# Mutating a minibinder against dihydroneopterin aldolase

The target is dihydroneopterin aldolase from the TACK group: MPTSCENAAFEAGIKLGALYHQFIGMPININMIDRVKRIIEDSIKNQPYVKDVKVHIKRDEVEKNINIFGYTTLKSRMLTVTVTVIYNDCLAKAIMDYNEELQFSLMKLVEIRRINPR

The starting design is a 72-residue minibinder: MKFLRKLSEYKYDDDYYAIAEEWEDDNGNIYTVERLNLGGVPFVLVSNDPEIAKAISGAPEVLKERVEKLLQ

A model of the two together, with the target as the first chain:
């Protein structure tokens, strides 16, 4: 039987993967940044075990990718995402952020801890 | 990064699997890596913290349990 912390880590990974799959590639312009941020956060927060989601869309990255029609598509390099999940008595936090050295977005589990009931 | 070993694995099919691995960077730091594919979309989760690595290495068993429940 998987432990609560193994399940929490798995859920954190799923949520980042789901976020990536669902939102990467959507059309976006500068005027949409705040709305898109909130939509992503709300969508993921509604999913099971999610305690919190924080999305930052890097305005400078969006701006430099705007085409002649005034828009771009959401790219993972534009995003920093922190997901916190709780599964039973275990909290897991994972971050997706663009790693310039590796030239791709790295999904890293950064916290696992047991929480007290109450 | 250099692959060291596979820690565990569960594969239902090419589109649904989880693999826990160990890797080493150029400085000798050891990372636990979780490779997931859920519905044909692969992604990777990593950590070099021992407590976190223990949780990541359980991903194959988590996936196995979930697939088994769906097939009941």
């Amino acid at each position: 039987m998987p432990t609560s912390c193994e399940n929490a880590a798995f859920e954190a990974g799923i949520k980042l993967g789901a976020l990536y799959h669902q939102f990467i590639g959507m059309p976006i312009n500068i005027n949409m940044i705040d709305r898109v941020k909130r939509i992503i956060e709300d969508s993921i927060k509604n999913q099971p075990y999610v305690k919190d989601v924080k999305v930052h869309i890097k305005r400078d990255e969006v701006e430099k990718n705007i085409n002649i029609f005034g828009y771009t598509t959401l790219k993972s390099r534009m995003l920093t995402v922190t997901v916190t999940v709780i599964y039973n008595d275990c909290l897991a936090k994972a971050i997706m952020d663009y790693n310039e050295e590796l030239q791709f977005s790295l999904m890293k589990l950064v916290e696992i801890r047991r929480i007290n009931p109450r | 990064m250099k692959f060291l070993r596979k820690l565990s694995e569960y594969k239902y099919d090419d589109d649904y699997y989880a693999i826990a691995e160990e890797w080493e960077d150029d400085n000798g730091n050891i990372y636990t890596v979780e490779r997931l594919n859920l519905g044909g979309v692969p992604f990777v989760l990593v950590s070099n913290d021992p407590e976190i690595a223990k949780a990541i290495s359980g991903a194959p068993e988590v996936l196995k349990e979930r697939v088994e429940k769906l097939l009941q």

The site on the target combines a helical face, including F10, G13, I14, G17 and H21, with a strand running from L106 to I112. The binder pairs its fourth strand with the target's, through backbone hydrogen bonds from its V46 to target M107 and L109. The binder's helix runs from target I112 past F10 to P2.

The structures here are computed, and every effect comes from comparing predicted interfaces, with nothing measured. Each mutant is judged against the parent, the best design up to that point.

## What does L to E at position 63 do?

Predicted binding is reduced. Both side chains reach from the binder's helix to target F10, but a carboxylate is probably a poorer partner for that aromatic ring. Binder E61 also ends up near the like-charged target E6, while binder A59 loses F10 and binder R66 loses its hydrogen bond to target N7.

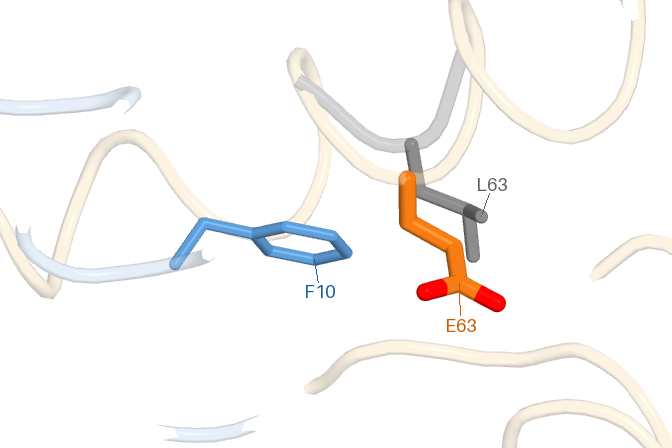
L to E at position 63 beside target F10, with the old side chain gray, the new one orange and target residues blue. Throughout, dashed lines are the polar contacts of just the one model drawn; the text follows the consensus of the predictions, so the two can differ.

## How about F to P at position 43?

Predicted binding drops sharply, and no reliable complex emerges. In the parent, this fourth-strand phenylalanine covers target G13, G17 and M107. Glycines leave room on a helix for a large ring to lie flat. Proline likely leaves that space empty and may also distort the strand.

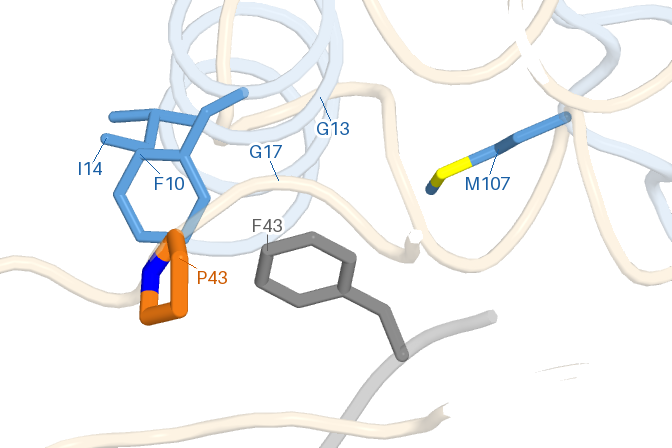
F to P at position 43, overlaid on the parent's pose, near target G13, G17 and M107.

## What follows from V to I at position 62?

Predicted binding is reduced, and the binder's placement becomes uncertain. The helical valine nestles among target P2, E6, N7 and F10. Isoleucine adds just one carbon, which suggests a tight fit here.

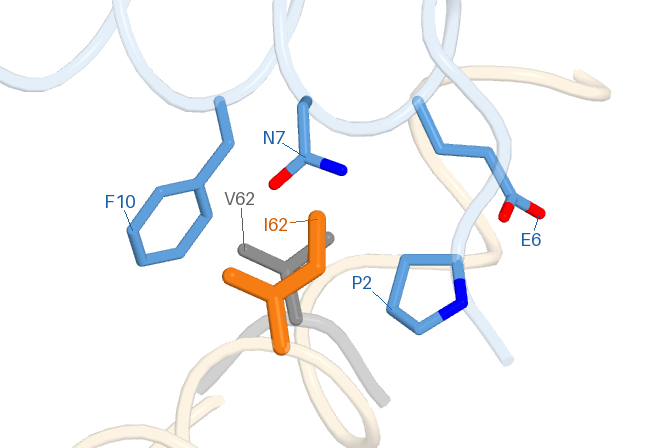
V to I at position 62 among target P2, E6, N7 and F10.

## What about V to L at position 46, E to S at 61 and L to K at 63?

Together they greatly reduce predicted binding. The parent uses these positions for strand pairing and for touching target P2 and F10. Leucine favors strands less than valine, and lysine brings charge to an aromatic contact, but without a dependable model neither can be singled out.

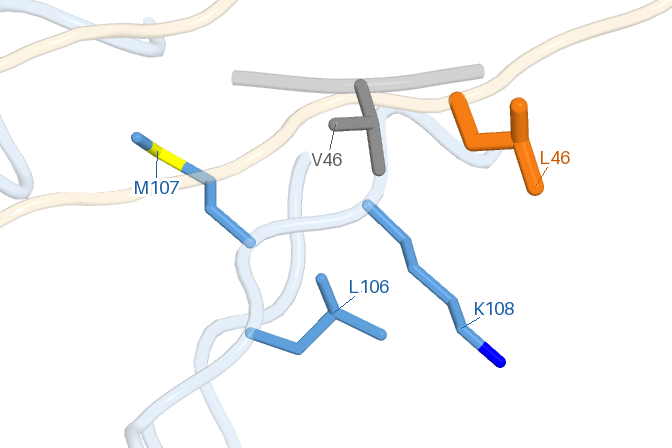
V to L at position 46 beside target L106, M107 and K108.

## How does L to Y at position 45 fare?

This mutation reduces predicted binding and leaves the docking in doubt. The fourth-strand leucine lies against target M107, K108 and L109. A rigid ring with a hydroxyl may be too bulky or too polar for that spot.

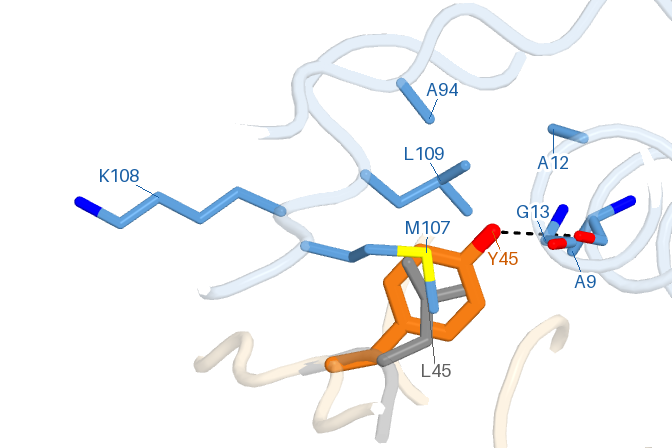
L to Y at position 45 near target M107, K108 and L109.

## What comes of L to I at position 45, A to S at 55 and V to A at 62?

Predicted binding is much reduced, with no convincing arrangement of the chains. The mutant reshapes a contact with the target strand, puts a hydroxyl where alanine met target I112, and shortens the side chain facing target F10. These modest changes may add up.

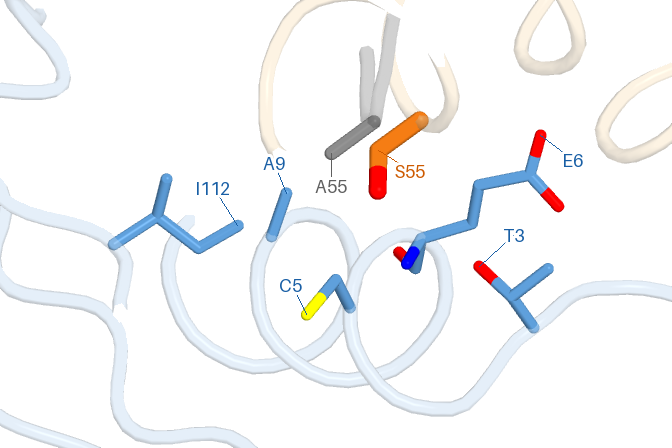
A to S at position 55 near target C5, E6 and I112.

## And L to V at position 45, G to T at 58 and R to I at 66?

The result is a large reduction in predicted binding and an unresolved complex. In the binder's helix, G58 only grazes target E6, whereas R66 hydrogen-bonds to target N7, rests on F10 and forms a salt bridge with E11. Isoleucine can make neither polar link, though the shorter valine at 45 could also contribute.

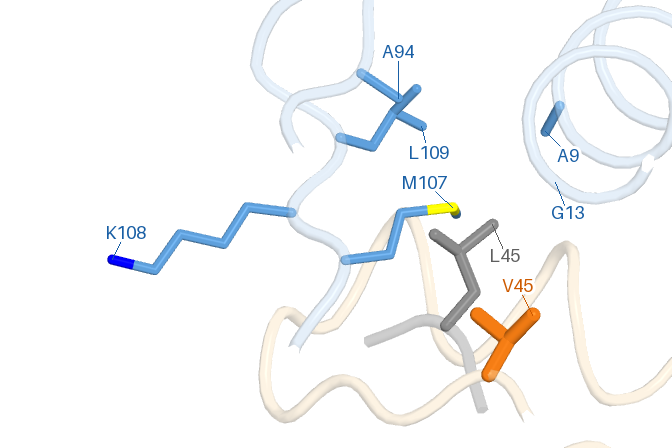
L to V at position 45 near target M107, K108 and L109.

## What happens with I to Y at position 56, G to D at 58 and P to M at 60?

Predicted binding falls steeply, and the binder finds no clear placement. Along its helix, I56 touches target L109, while P60 has no lasting contact. Tyrosine could crowd L109, and aspartate could repel target E6.

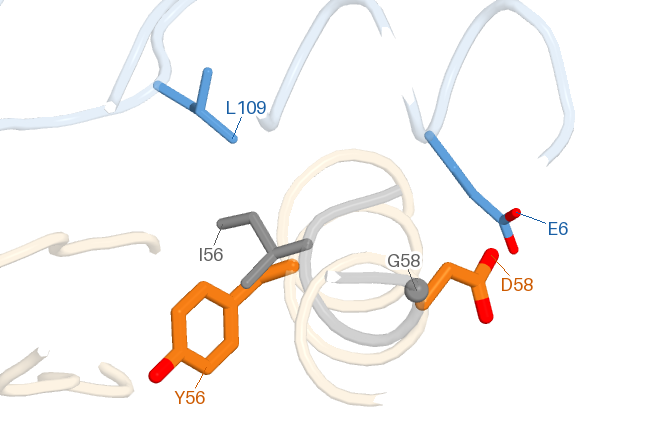
I to Y at position 56 and G to D at 58, with target L109 and E6.

## What does L to M at position 63 do?

Predicted binding is essentially unchanged, so the parent stays. Methionine keeps a nonpolar contact with target F10. Binder A59 and R66 lose the same interactions as in the glutamate mutant, which suggests that charge, more than those losses, caused the earlier reduction.

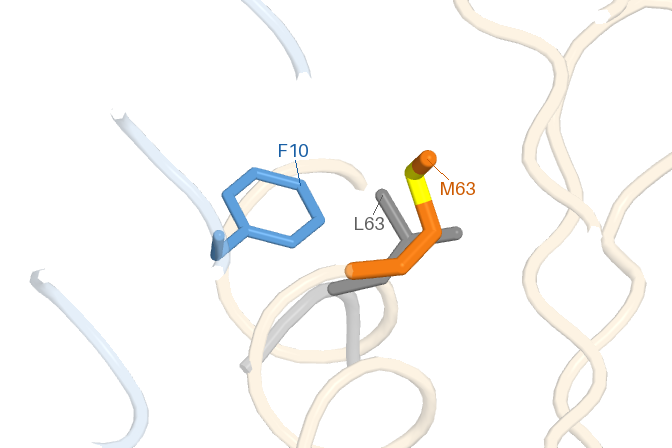
L to M at position 63 beside target F10.

## How about I to Y at position 52, A to N at 55 and V to T at 62?

These helix mutations leave predicted binding far lower, with no trustworthy pose. Binder I52 originally spans target L109 to I112. All three replacements add polar groups at formerly nonpolar contacts, where burying them may be costly.

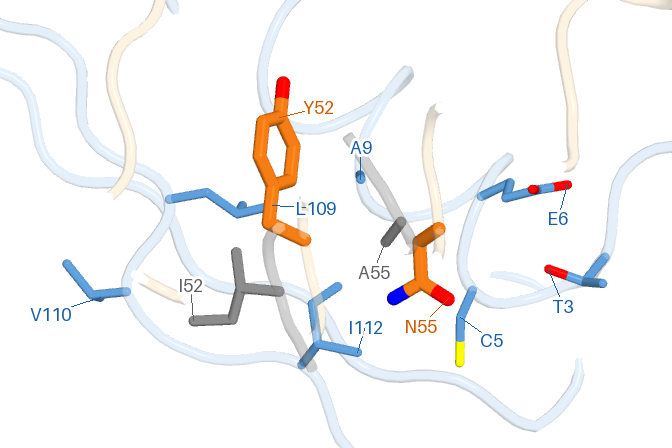
I to Y at position 52 and A to N at 55, overlaid on the parent's pose, near target L109 and I112.

## What follows from L to I at position 38, A to S at 55 and V to Y at 62?

Predicted binding is heavily reduced and the docking is uncertain. Binder L38, on the third strand, normally meets target I14. Tyrosine at 62 is a plausible culprit, since even isoleucine was unfavorable there, but this mutant does not isolate it.

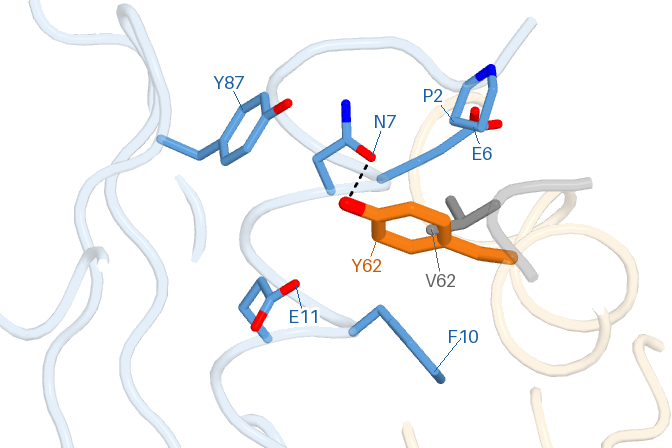
V to Y at position 62 near target P2, E6, N7 and F10.

## How does A to V at position 55 fare?

Predicted binding is improved, and this mutant becomes the parent. Alanine touched only target I112, while valine also reaches C5 and E6. The extra methyl groups appear to fill space between the target's helix and strand. Binder M1 also picks up target L102.

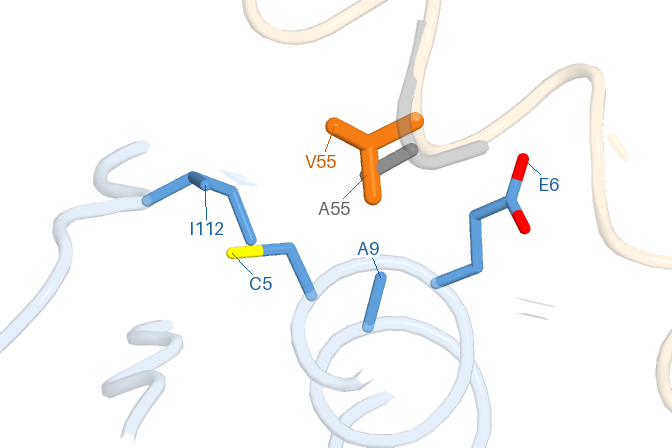
A to V at position 55 among target C5, E6, A9 and I112.

## What about E to V at position 34, V to L at 44 and R to K at 66?

The combination strongly reduces predicted binding and yields no credible complex. Binder strand residues E34 and V44 merely brush target F10 and M107, respectively. Lysine keeps the charge at 66 but may struggle to engage target N7 and E11 together, as arginine's broader tip does.

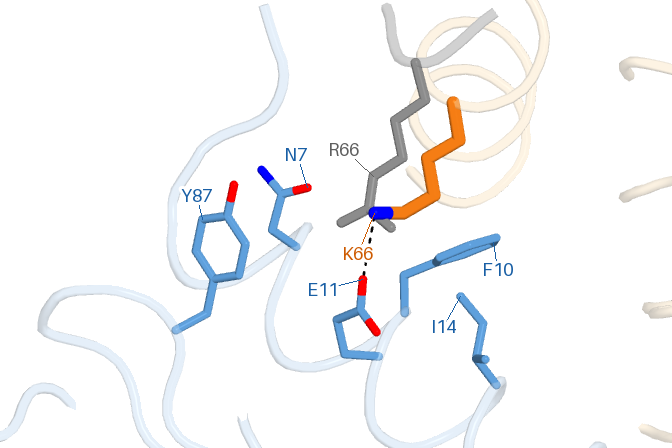
R to K at position 66 near target N7, F10 and E11.

## What comes of V to H at position 41, V to W at 55 and E to I at 61?

Predicted binding is greatly improved, and all three mutations carry forward. Each position keeps its target partners: H21 for 41, P2 for 61, and C5, E6 and I112 for 55. Tryptophan may fill its space more completely, while isoleucine offers P2 a nonpolar surface and removes a negative charge near E6. Their separate contributions are unknown. Elsewhere, binder F43 registers a contact with target M107, and binder M1 leaves target L102.

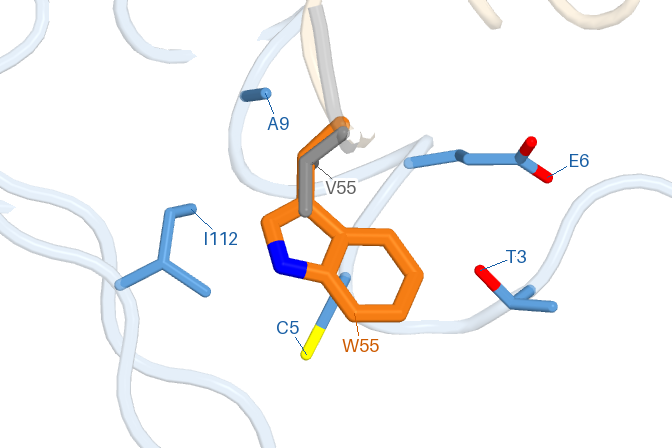
V to W at position 55 near target C5, E6 and I112.

## And L to E at position 36, F to A at 43 and L to K at 45?

Predicted binding is far below the new parent's, with no settled pose. These binder strand residues cover target F10, G13, I14, G17 and M107 to L109. Adding two charges and removing a ring probably dismantles that largely nonpolar patch.

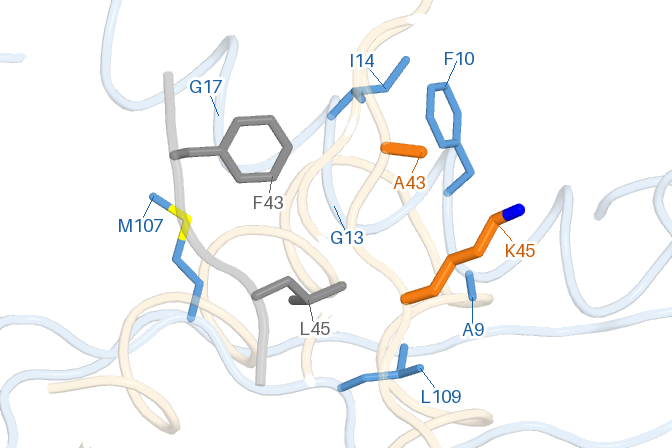
L to K at position 45 and F to A at 43, overlaid on the parent's pose, near target G13, G17 and M107.

## What happens with W to A at position 55, I to Y at 56 and I to E at 61?

A large reduction in predicted binding follows, and the placement is unreliable. Two mutations restore starting residues, presumably giving up recent gains around target C5, I112 and P2. Tyrosine may again fit poorly against target L109.

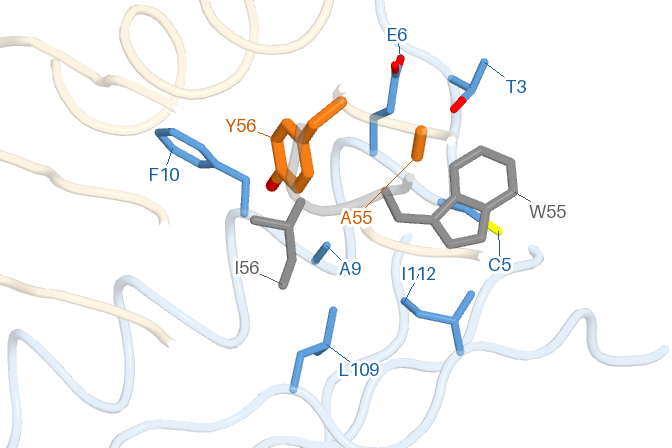
W to A at position 55 and I to Y at 56, overlaid on the parent's pose, near target C5, L109 and I112.

## How about L to K at position 36, I to V at 52 and R to Q at 66?

This mutant has greatly reduced predicted binding and no well-defined complex. Lysine replaces a nonpolar partner of target F10, valine offers less surface to target L109 through E111, and glutamine cannot form the salt bridge with target E11. Any of these could matter.

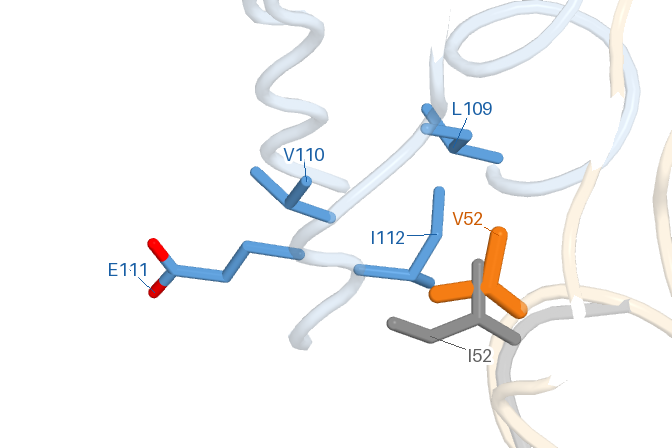
I to V at position 52, overlaid on the parent's pose, beside target L109 to I112.

## What follows from V to Y at position 46, A to I at 59 and E to R at 65?

Predicted binding is much reduced, although the binder still docks. Tyrosine preserves the strand pairing and adds packing with target M107, isoleucine goes from alanine's faint touch on target F10 to meeting A9 and F10, and arginine keeps target P2. Binder L36 loses target F10 and binder L45 loses target K108, hinting at a shifted fit, but the contacts do not explain so large a drop.

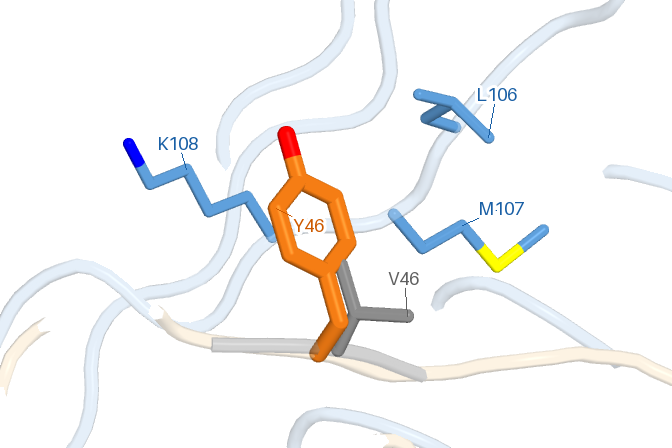
V to Y at position 46 beside target L106, M107 and K108.

## What about H to K at position 41, I to L at 52 and E to Q at 65?

The three together improve predicted binding and are kept. Lysine still meets target H21. Leucine retains target L109 to E111 and recovers I112, while glutamine adds target M1 to the existing P2 contact. Fuller packing at either end of the binder's helix may account for the gain.

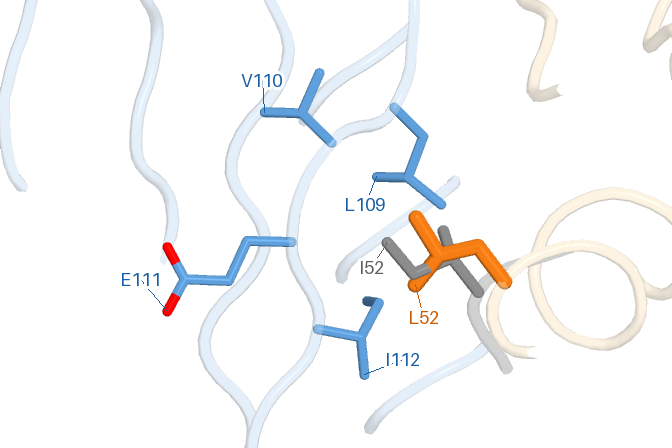
I to L at position 52 beside target L109 to I112.

## The design as a whole

That last mutant is the best overall, with a confidently modelled interface and predicted binding greatly improved over the start. It carries K41, L52, W55, I61 and Q65.

Its sequence is: MKFLRKLSEYKYDDDYYAIAEEWEDDNGNIYTVERLNLGGKPFVLVSNDPELAKWISGAPIVLKQRVEKLLQ

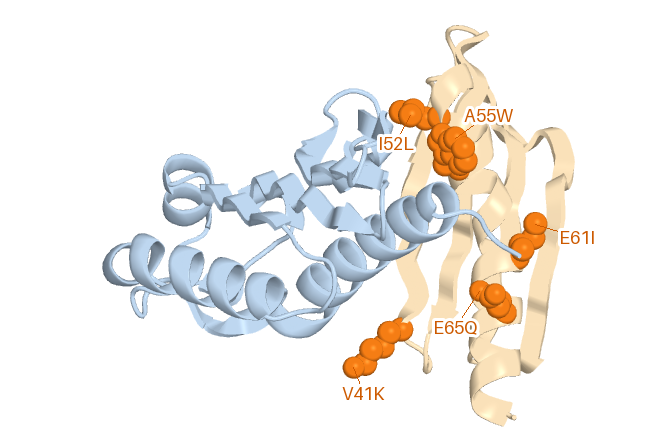
The final complex, with the target pale blue, the binder pale orange and side chains that differ from the start as orange spheres.

## What this target wants

The predictions favor a binder strand paired with target M107 and L109 through position 46, supported by nonpolar side chains: phenylalanine at 43 over target G13 and G17, and leucine at 45. Leucines at 36 and 38 cover target F10 and I14.

On the binder's helix, they favor a larger hydrophobic residue at 55, between target C5, E6 and I112. Valine helps on its own, and tryptophan belongs to the best design. Position 62 appears to need valine's compact shape, 63 accepts leucine or methionine, and aliphatic residues suit 52, 56 and 61. Arginine at 66 supplies the polar links to target N7 and E11, though it was only ever replaced alongside other mutations.

The clearest things to avoid are proline at 43, tyrosine at 45, isoleucine at 62 and glutamate at 63. Combinations that put charges on the binder's nonpolar strand face are also disfavored in the predictions.